The target is a DUF4377 domain-containing protein from Bacteroidota.

Target sequence: MKNIIFLSLFAIILFANCQDEVTPPDNNNDLVEATITMPNPMACPTICCSGWFIDIDGVQHHFIDFPEDSDFTSADIENYPVEVLISYEDSDECWEITIVLLEIEAN

Starting binder sequence: SYKDEFEFIMREFIQLARNPDNKEEYKEKLEEFEEFYEEYKEYLEENGDVDDDELMILAMLKSMIDYLKRILYN

Computed backbone of the complex, before any changes:
Amino acid sequence: MKNIIFLSLFAIILFANCQDEVTPPDNNNDLVEATITMPNPMACPTICCSGWFIDIDGVQHHFIDFPEDSDFTSADIENYPVEVLISYEDSDECWEITIVLLEIEAN
Amino acid sequence: SYKDEFEFIMREFIQLARNPDNKEEYKEKLEEFEEFYEEYKEYLEENGDVDDDELMILAMLKSMIDYLKRILYN
């Protein structure tokens, strides 16, 4: 008989814990430090010879363009290298190290 | 595979381009990239069925080689 009452109280506690007391992070969706090292110096007739090189945690990557609605763009870069905060995903284009920038900020 | 070797060469090129003062490394990598370019070109000529991605790898390799030559000889 005591075990039935205990199980009922335990179930209520679990539902209460599913309430949203902790606010989700409302900023910086996994922004990581990166370094834009230089413009891509290649010259060929494809978009894959454009863009920039970027170092993420010591690993070299390539990206073609800045996010459409970004406040930070190539116009803000006076000198390379430049340190930034980014979020990104892998690109289907060009080669394995090509990424798409989703967000970018000055660091 | 040739795609895997190209990806490795691309990473080497990016790292090399960060350090324009190291002319000895530029010479070493130019030889490496030219060797791969000629090997891949011969492979594609022998196989006869070259797609756009393979042509693009050749164009990018040529662009890397031309860049290294400009740094070394211009």

All structures here are models, and every effect on binding is an estimate drawn from them, untested by experiment.

Is binding enhanced by the binder mutations F6Y and M56L? No, it is predicted to be essentially unaltered. In helix 1, F6 has no lasting contact with the target, whereas tyrosine hydrogen-bonds to target W95. In helix 3, leucine keeps methionine's contact with target T46 and adds C48. These extra contacts bring no clear benefit, and the starting design stays.

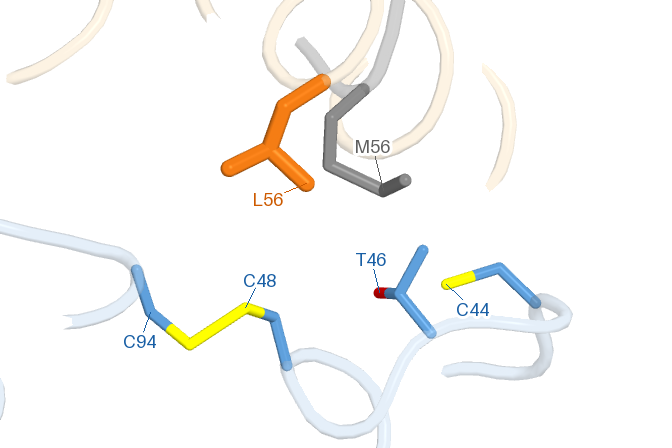
M56L near target C44, T46, C48 and C94, with the old side chain gray, the new one orange and target residues blue. Only one of the repeated predictions is pictured each time, with dashes for its possible hydrogen bonds; the discussion ignores those that don't recur across predictions.

Does Q15N cost us anything? No, predicted binding holds. Both amides only graze target Q60 from helix 1, so shortening the side chain probably gives up little. The mutation is not kept.

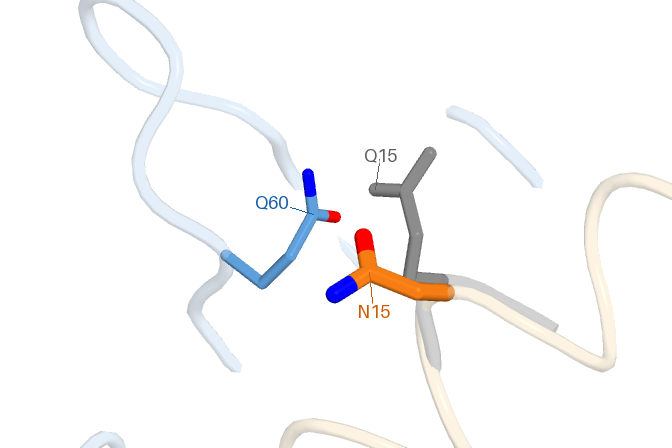
Q15N beside target Q60.

What happens to binding with E7F and Y67L? It likely falls sharply. E7 in helix 1 lies against target W95 and E96, hydrogen-bonding to the E96 backbone despite their like charges, while Y67 in helix 3 rests on target P41. The candidate cannot be placed reliably on the target. Losing either the hydrogen bond or the ring against proline could be responsible.

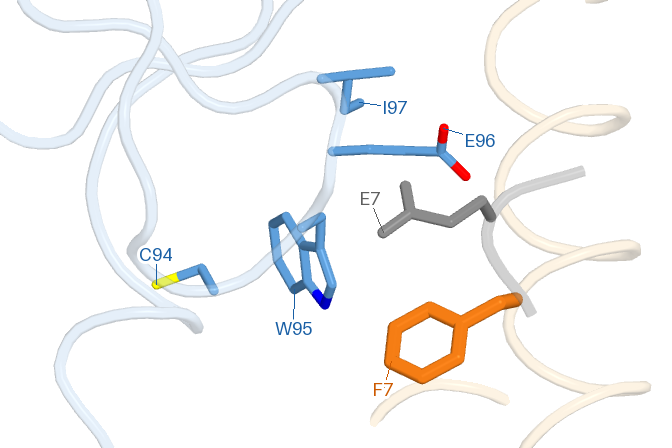
E7F with target C94, W95, E96 and I97.

Do S63Y and M64G enhance binding? No, the prediction is greatly diminished, with no dependable binding position. Both original helix 3 residues touch target M42, and S63 hydrogen-bonds to the backbone of target A43. Tyrosine may be too bulky here, while glycine removes a hydrophobic side chain and tends to weaken helices.

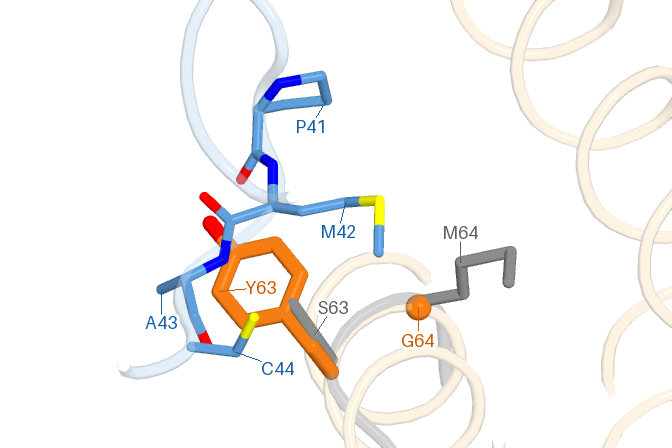
S63Y and M64G laid onto the earlier pose, near target P41, M42, A43 and C44.

Is there a price for M10D? Yes, a large loss of predicted binding. From helix 1, M10 reaches a hydrophobic patch formed by target M42, F53 and W95. With aspartate, no convincing complex emerges, plausibly because burying a charge among these side chains strips away its water without offering a partner.

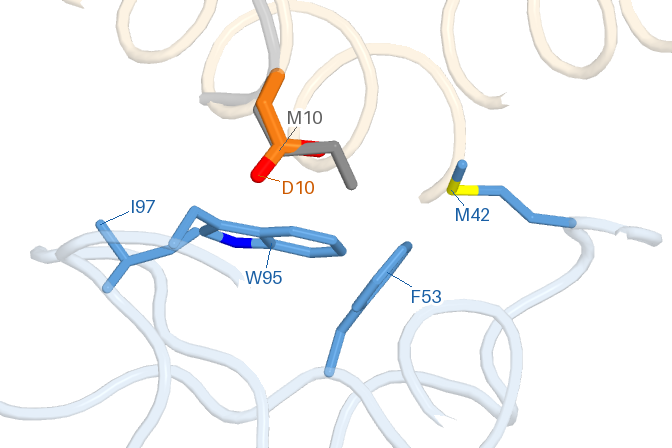
M10D laid onto the earlier pose, among target M42, F53, W95 and I97.

Where does binding go with M10Q and I14K? It likely drops steeply, and the binder's placement becomes uncertain. I14, a helical turn beyond M10, lies against target F53 and Q60. Both mutations bring polar groups toward the same hydrophobic patch, which may explain the loss, though we cannot divide the blame.

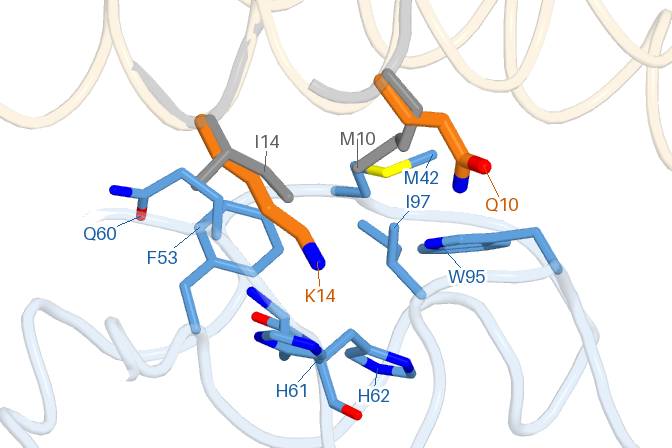
M10Q and I14K laid onto the earlier pose, near target M42, F53, Q60, W95 and I97.

Is binding enhanced by M10F? Yes, greatly, according to the prediction. Where methionine meets target M42, F53 and W95, phenylalanine meets F53 and I97. Binder R11 gains a hydrogen bond to the backbone of target Q60, while binder E7 shifts from target W95 and E96 to I97. A rigid hydrophobic side chain may fill this patch better than flexible methionine. This candidate becomes the best design so far.

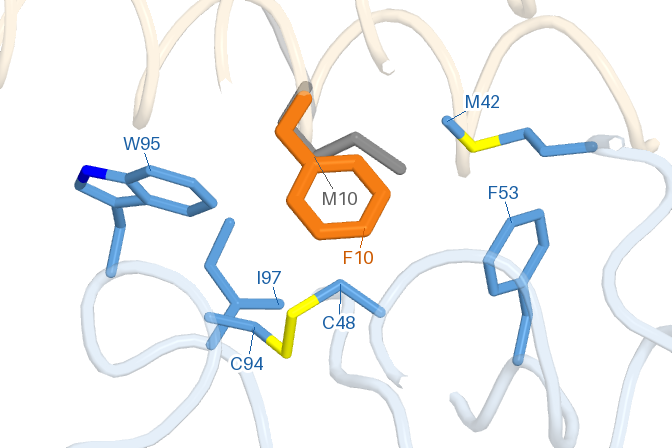
M10F among target M42, C48, F53, W95 and I97.

Does A17I cost us anything? Yes, much of the predicted binding is lost. A17 in helix 1 sits against target M38, and with isoleucine the model finds no trustworthy arrangement. The gap probably has room for a methyl group but not a branched side chain.

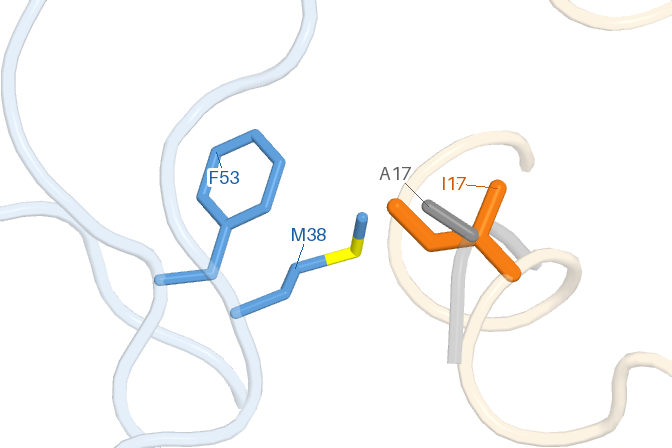
A17I beside target M38 and F53.

What happens with R18V and M56E? Binding likely stays put. In the loop after helix 1, R18 touches target T37 and forms a salt bridge with target D55. Valine exchanges that bridge for contacts with target M38, F53 and Q60. E56 retains methionine's contacts with target T46 and W95 and adds a hydrogen bond to T46. Gains and losses may cancel, and neither mutation is kept.

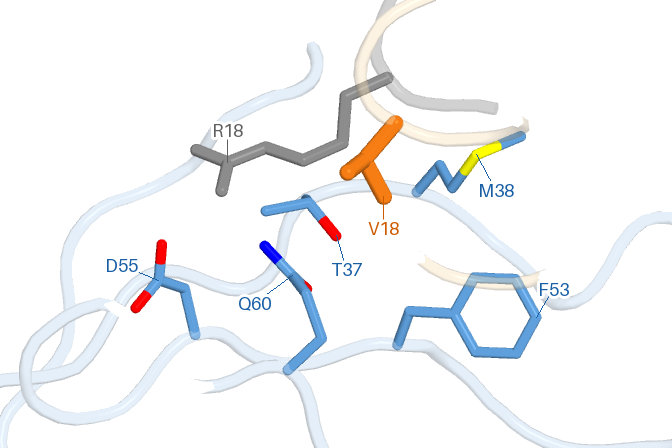
R18V near target T37, M38, F53, D55 and Q60.

Does R18H enhance binding? No, it is expected to be essentially unchanged. Histidine also gives up the bridge to target D55, but hydrogen-bonds to target T37 and touches M38 and F53. The salt bridge therefore seems replaceable. The M10F design remains the best so far.

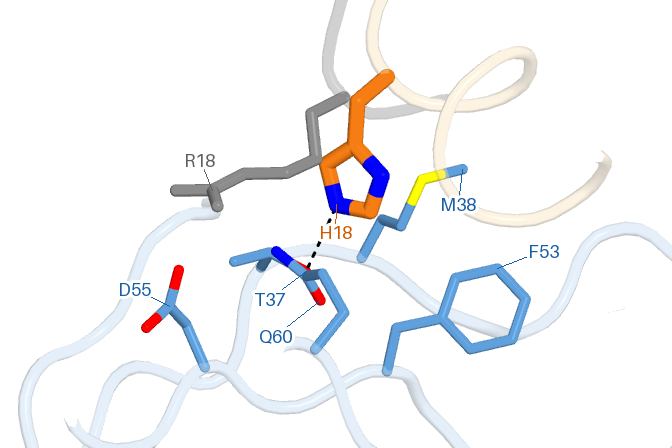
R18H near target T37, M38, F53, D55 and Q60.

Do I14A and M56E cost us binding? No, they bring a predicted gain. Alanine still reaches target F53 and Q60, as isoleucine does. Glutamate again hydrogen-bonds to target T46, this time also touching C48, and binder E7 regains its bond to the backbone of target E96. The smaller residue at 14 may let helix 1 settle more comfortably, but neither mutation is tested alone. Both are carried forward.

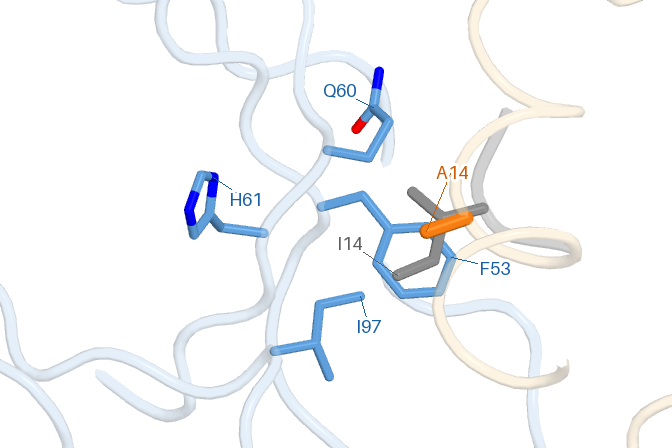
I14A near target F53, Q60, H61 and I97.

What becomes of binding with Q15N and R18P? It likely goes up. N15 keeps glutamine's contact with target Q60. Proline abandons arginine's links to target D55, G58 and Q60 and settles against T37 and M38, perhaps also stiffening the binder's loop. Q15N alone made little difference earlier, which points toward proline, although the surrounding design has since changed. The pair joins the best design so far.

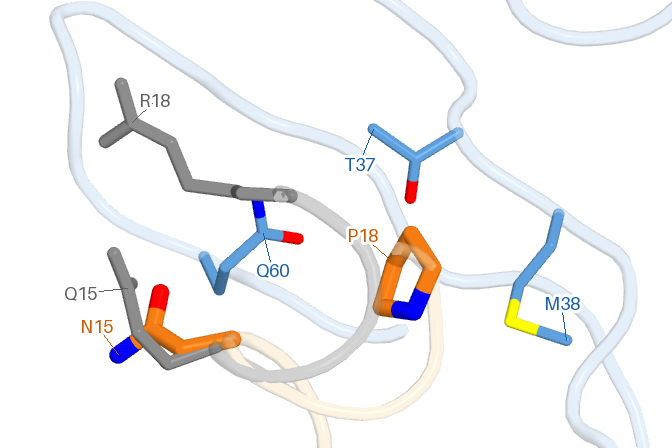
R18P and Q15N near target T37, M38 and Q60, with the old binder laid onto the new pose.

Is binding enhanced by D4E and L61I? No, the estimate is essentially unaltered. Neither position, in helix 1 and helix 3 respectively, keeps contact with the target before or after. These conservative mutations probably go unnoticed at the interface, and they are not retained.

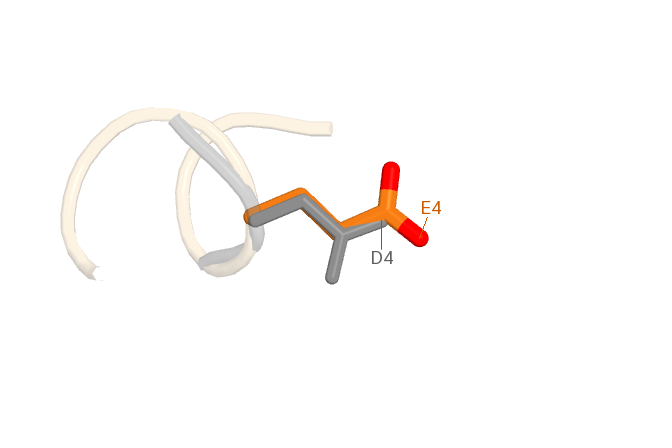
D4E, with no target residue close enough to be drawn.

Do we pay anything for S63T and M64Q? Yes, predicted binding suffers badly, and no reliable complex is modeled. Threonine keeps a hydroxyl, but its added methyl may crowd the spot where serine bonds to the backbone of target A43. Glutamine puts a polar amide where methionine meets target M42. Either could account for the loss.

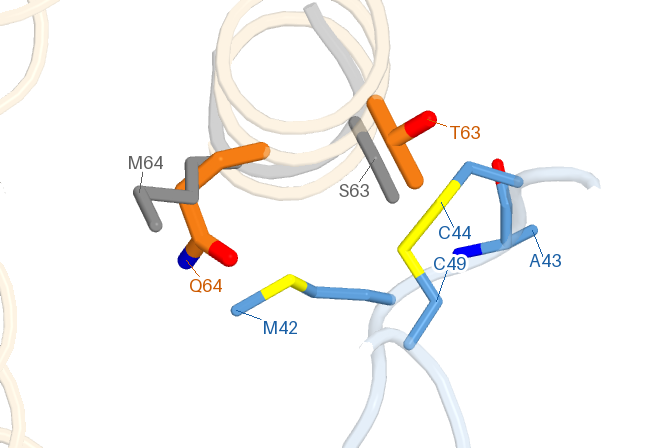
S63T and M64Q laid onto the earlier pose, near target M42, A43, C44 and C49.

What happens to binding with F10Y? It likely stays level. In the best design so far, F10 touches target M42, F53, H62, W95 and I97. Tyrosine keeps all but H62 and hydrogen-bonds to the backbone of target C48, while binder E56 loses a hydrogen bond to target W95. The hydroxyl may be tolerated because it finds a partner. F10 stays.

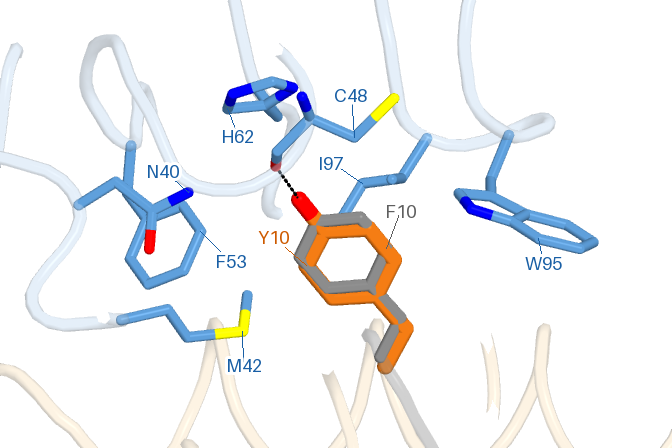
F10Y among target M42, C48, F53, H62, W95 and I97.

Do A17V and I57N enhance binding? No, it is predicted to be greatly diminished. Valine presses against target M38 and F53, which alanine only brushes, and binder R11 loses its bond to the backbone of target Q60. In helix 3, asparagine nearly loses isoleucine's contact with target W95. Crowding at 17 would agree with A17I, but the weakened tryptophan contact may matter too.

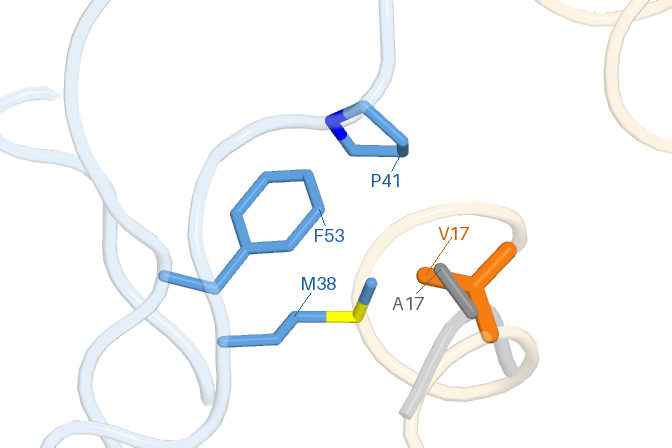
A17V beside target M38, P41 and F53.

Do F10L and L61I cost us anything? No, modeled binding holds. Leucine keeps only target W95 and I97 from phenylalanine's contacts, and position 61 stays off the interface. The contacts do not explain why so little changes, but an aromatic ring seems unnecessary at 10. Neither mutation is adopted.

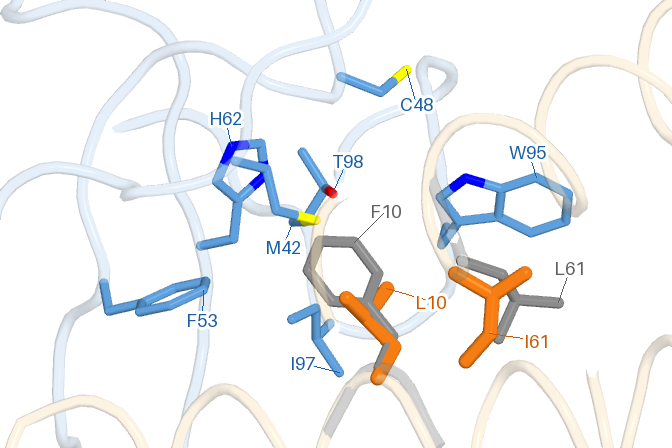
F10L and L61I, with target M42, F53, H62, W95 and I97 among the residues drawn.

What happens with F10I and D53S? Binding likely stays where it is. Isoleucine, like leucine, reaches only target W95 and I97. In binder helix 3, serine gives up the faint touch of D53 on target W95. Binder R11 trades its bond to the backbone of target Q60 for a salt bridge with target E96, which may compensate. The best design so far is unchanged.

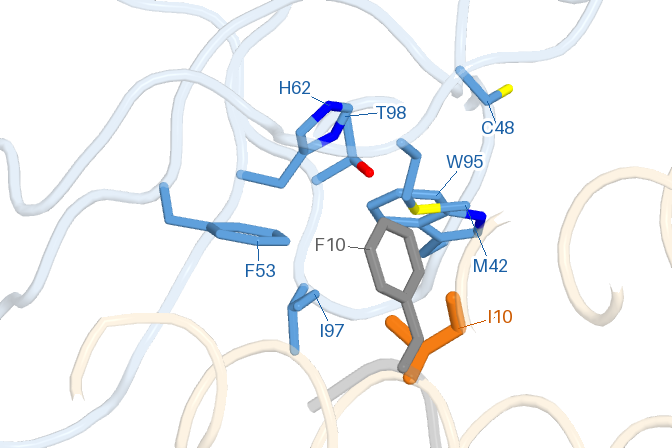
F10I among target M42, F53, H62, W95 and I97.

Is binding enhanced by F13Q and I57V? No, the prediction is far weaker. F13 in helix 1 covers target P41, M42 and F53. The candidate sits differently on the target, with glutamine hydrogen-bonding to the backbone of target A43 and valine lacking isoleucine's contact with target W95. Losing hydrophobic cover at either position could unseat the binder.

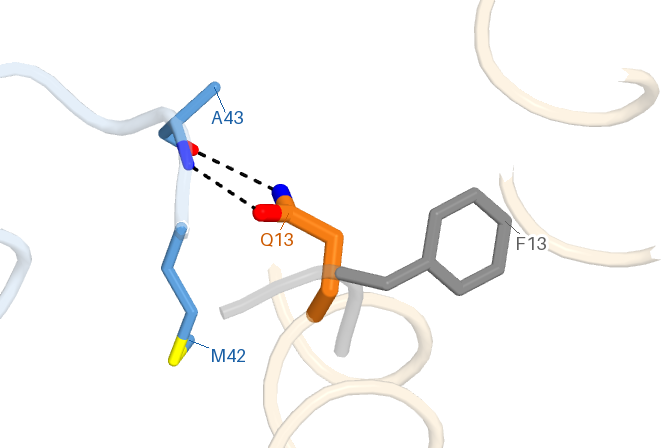
F13Q near target M42 and A43, with the old binder laid onto the new pose.

The best design overall carries M10F, I14A, Q15N, R18P and M56E. It has a confidently modeled interface and is predicted to bind far better than the start.

Final binder sequence: SYKDEFEFIFREFANLAPNPDNKEEYKEKLEEFEEFYEEYKEYLEENGDVDDDELEILAMLKSMIDYLKRILYN

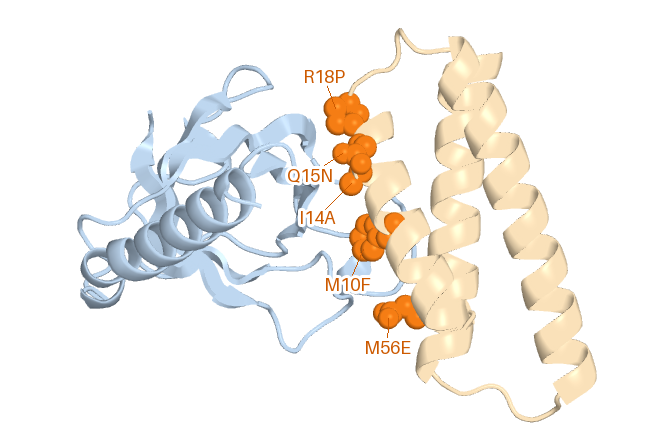
The final complex, with the target pale blue, the binder pale orange and the mutated side chains as orange spheres.

So what does this target want? The predictions favor hydrophobic cover over its M42, F53, W95 and I97, supplied by binder helices 1 and 3. Binder position 10 is central: phenylalanine improves on methionine, and tyrosine, leucine and isoleucine do about as well as phenylalanine. They also favor keeping binder F13, I57, M64 and Y67 against the target's hydrophobic residues, and E7 and S63 for hydrogen bonds to its backbone, although these six are changed only in pairs. Binder M60, never varied, spans target M42, T46, C48, C49 and W95.

Around that core, the models favor alanine at binder 17, alanine at 14 together with a glutamate at 56 that bonds to target T46, and proline at 18 together with asparagine at 15. The salt bridge to target D55 appears dispensable. They argue against a negative charge at binder 10, branched bulk at 17, and paired changes that enlarge S63 while removing M64.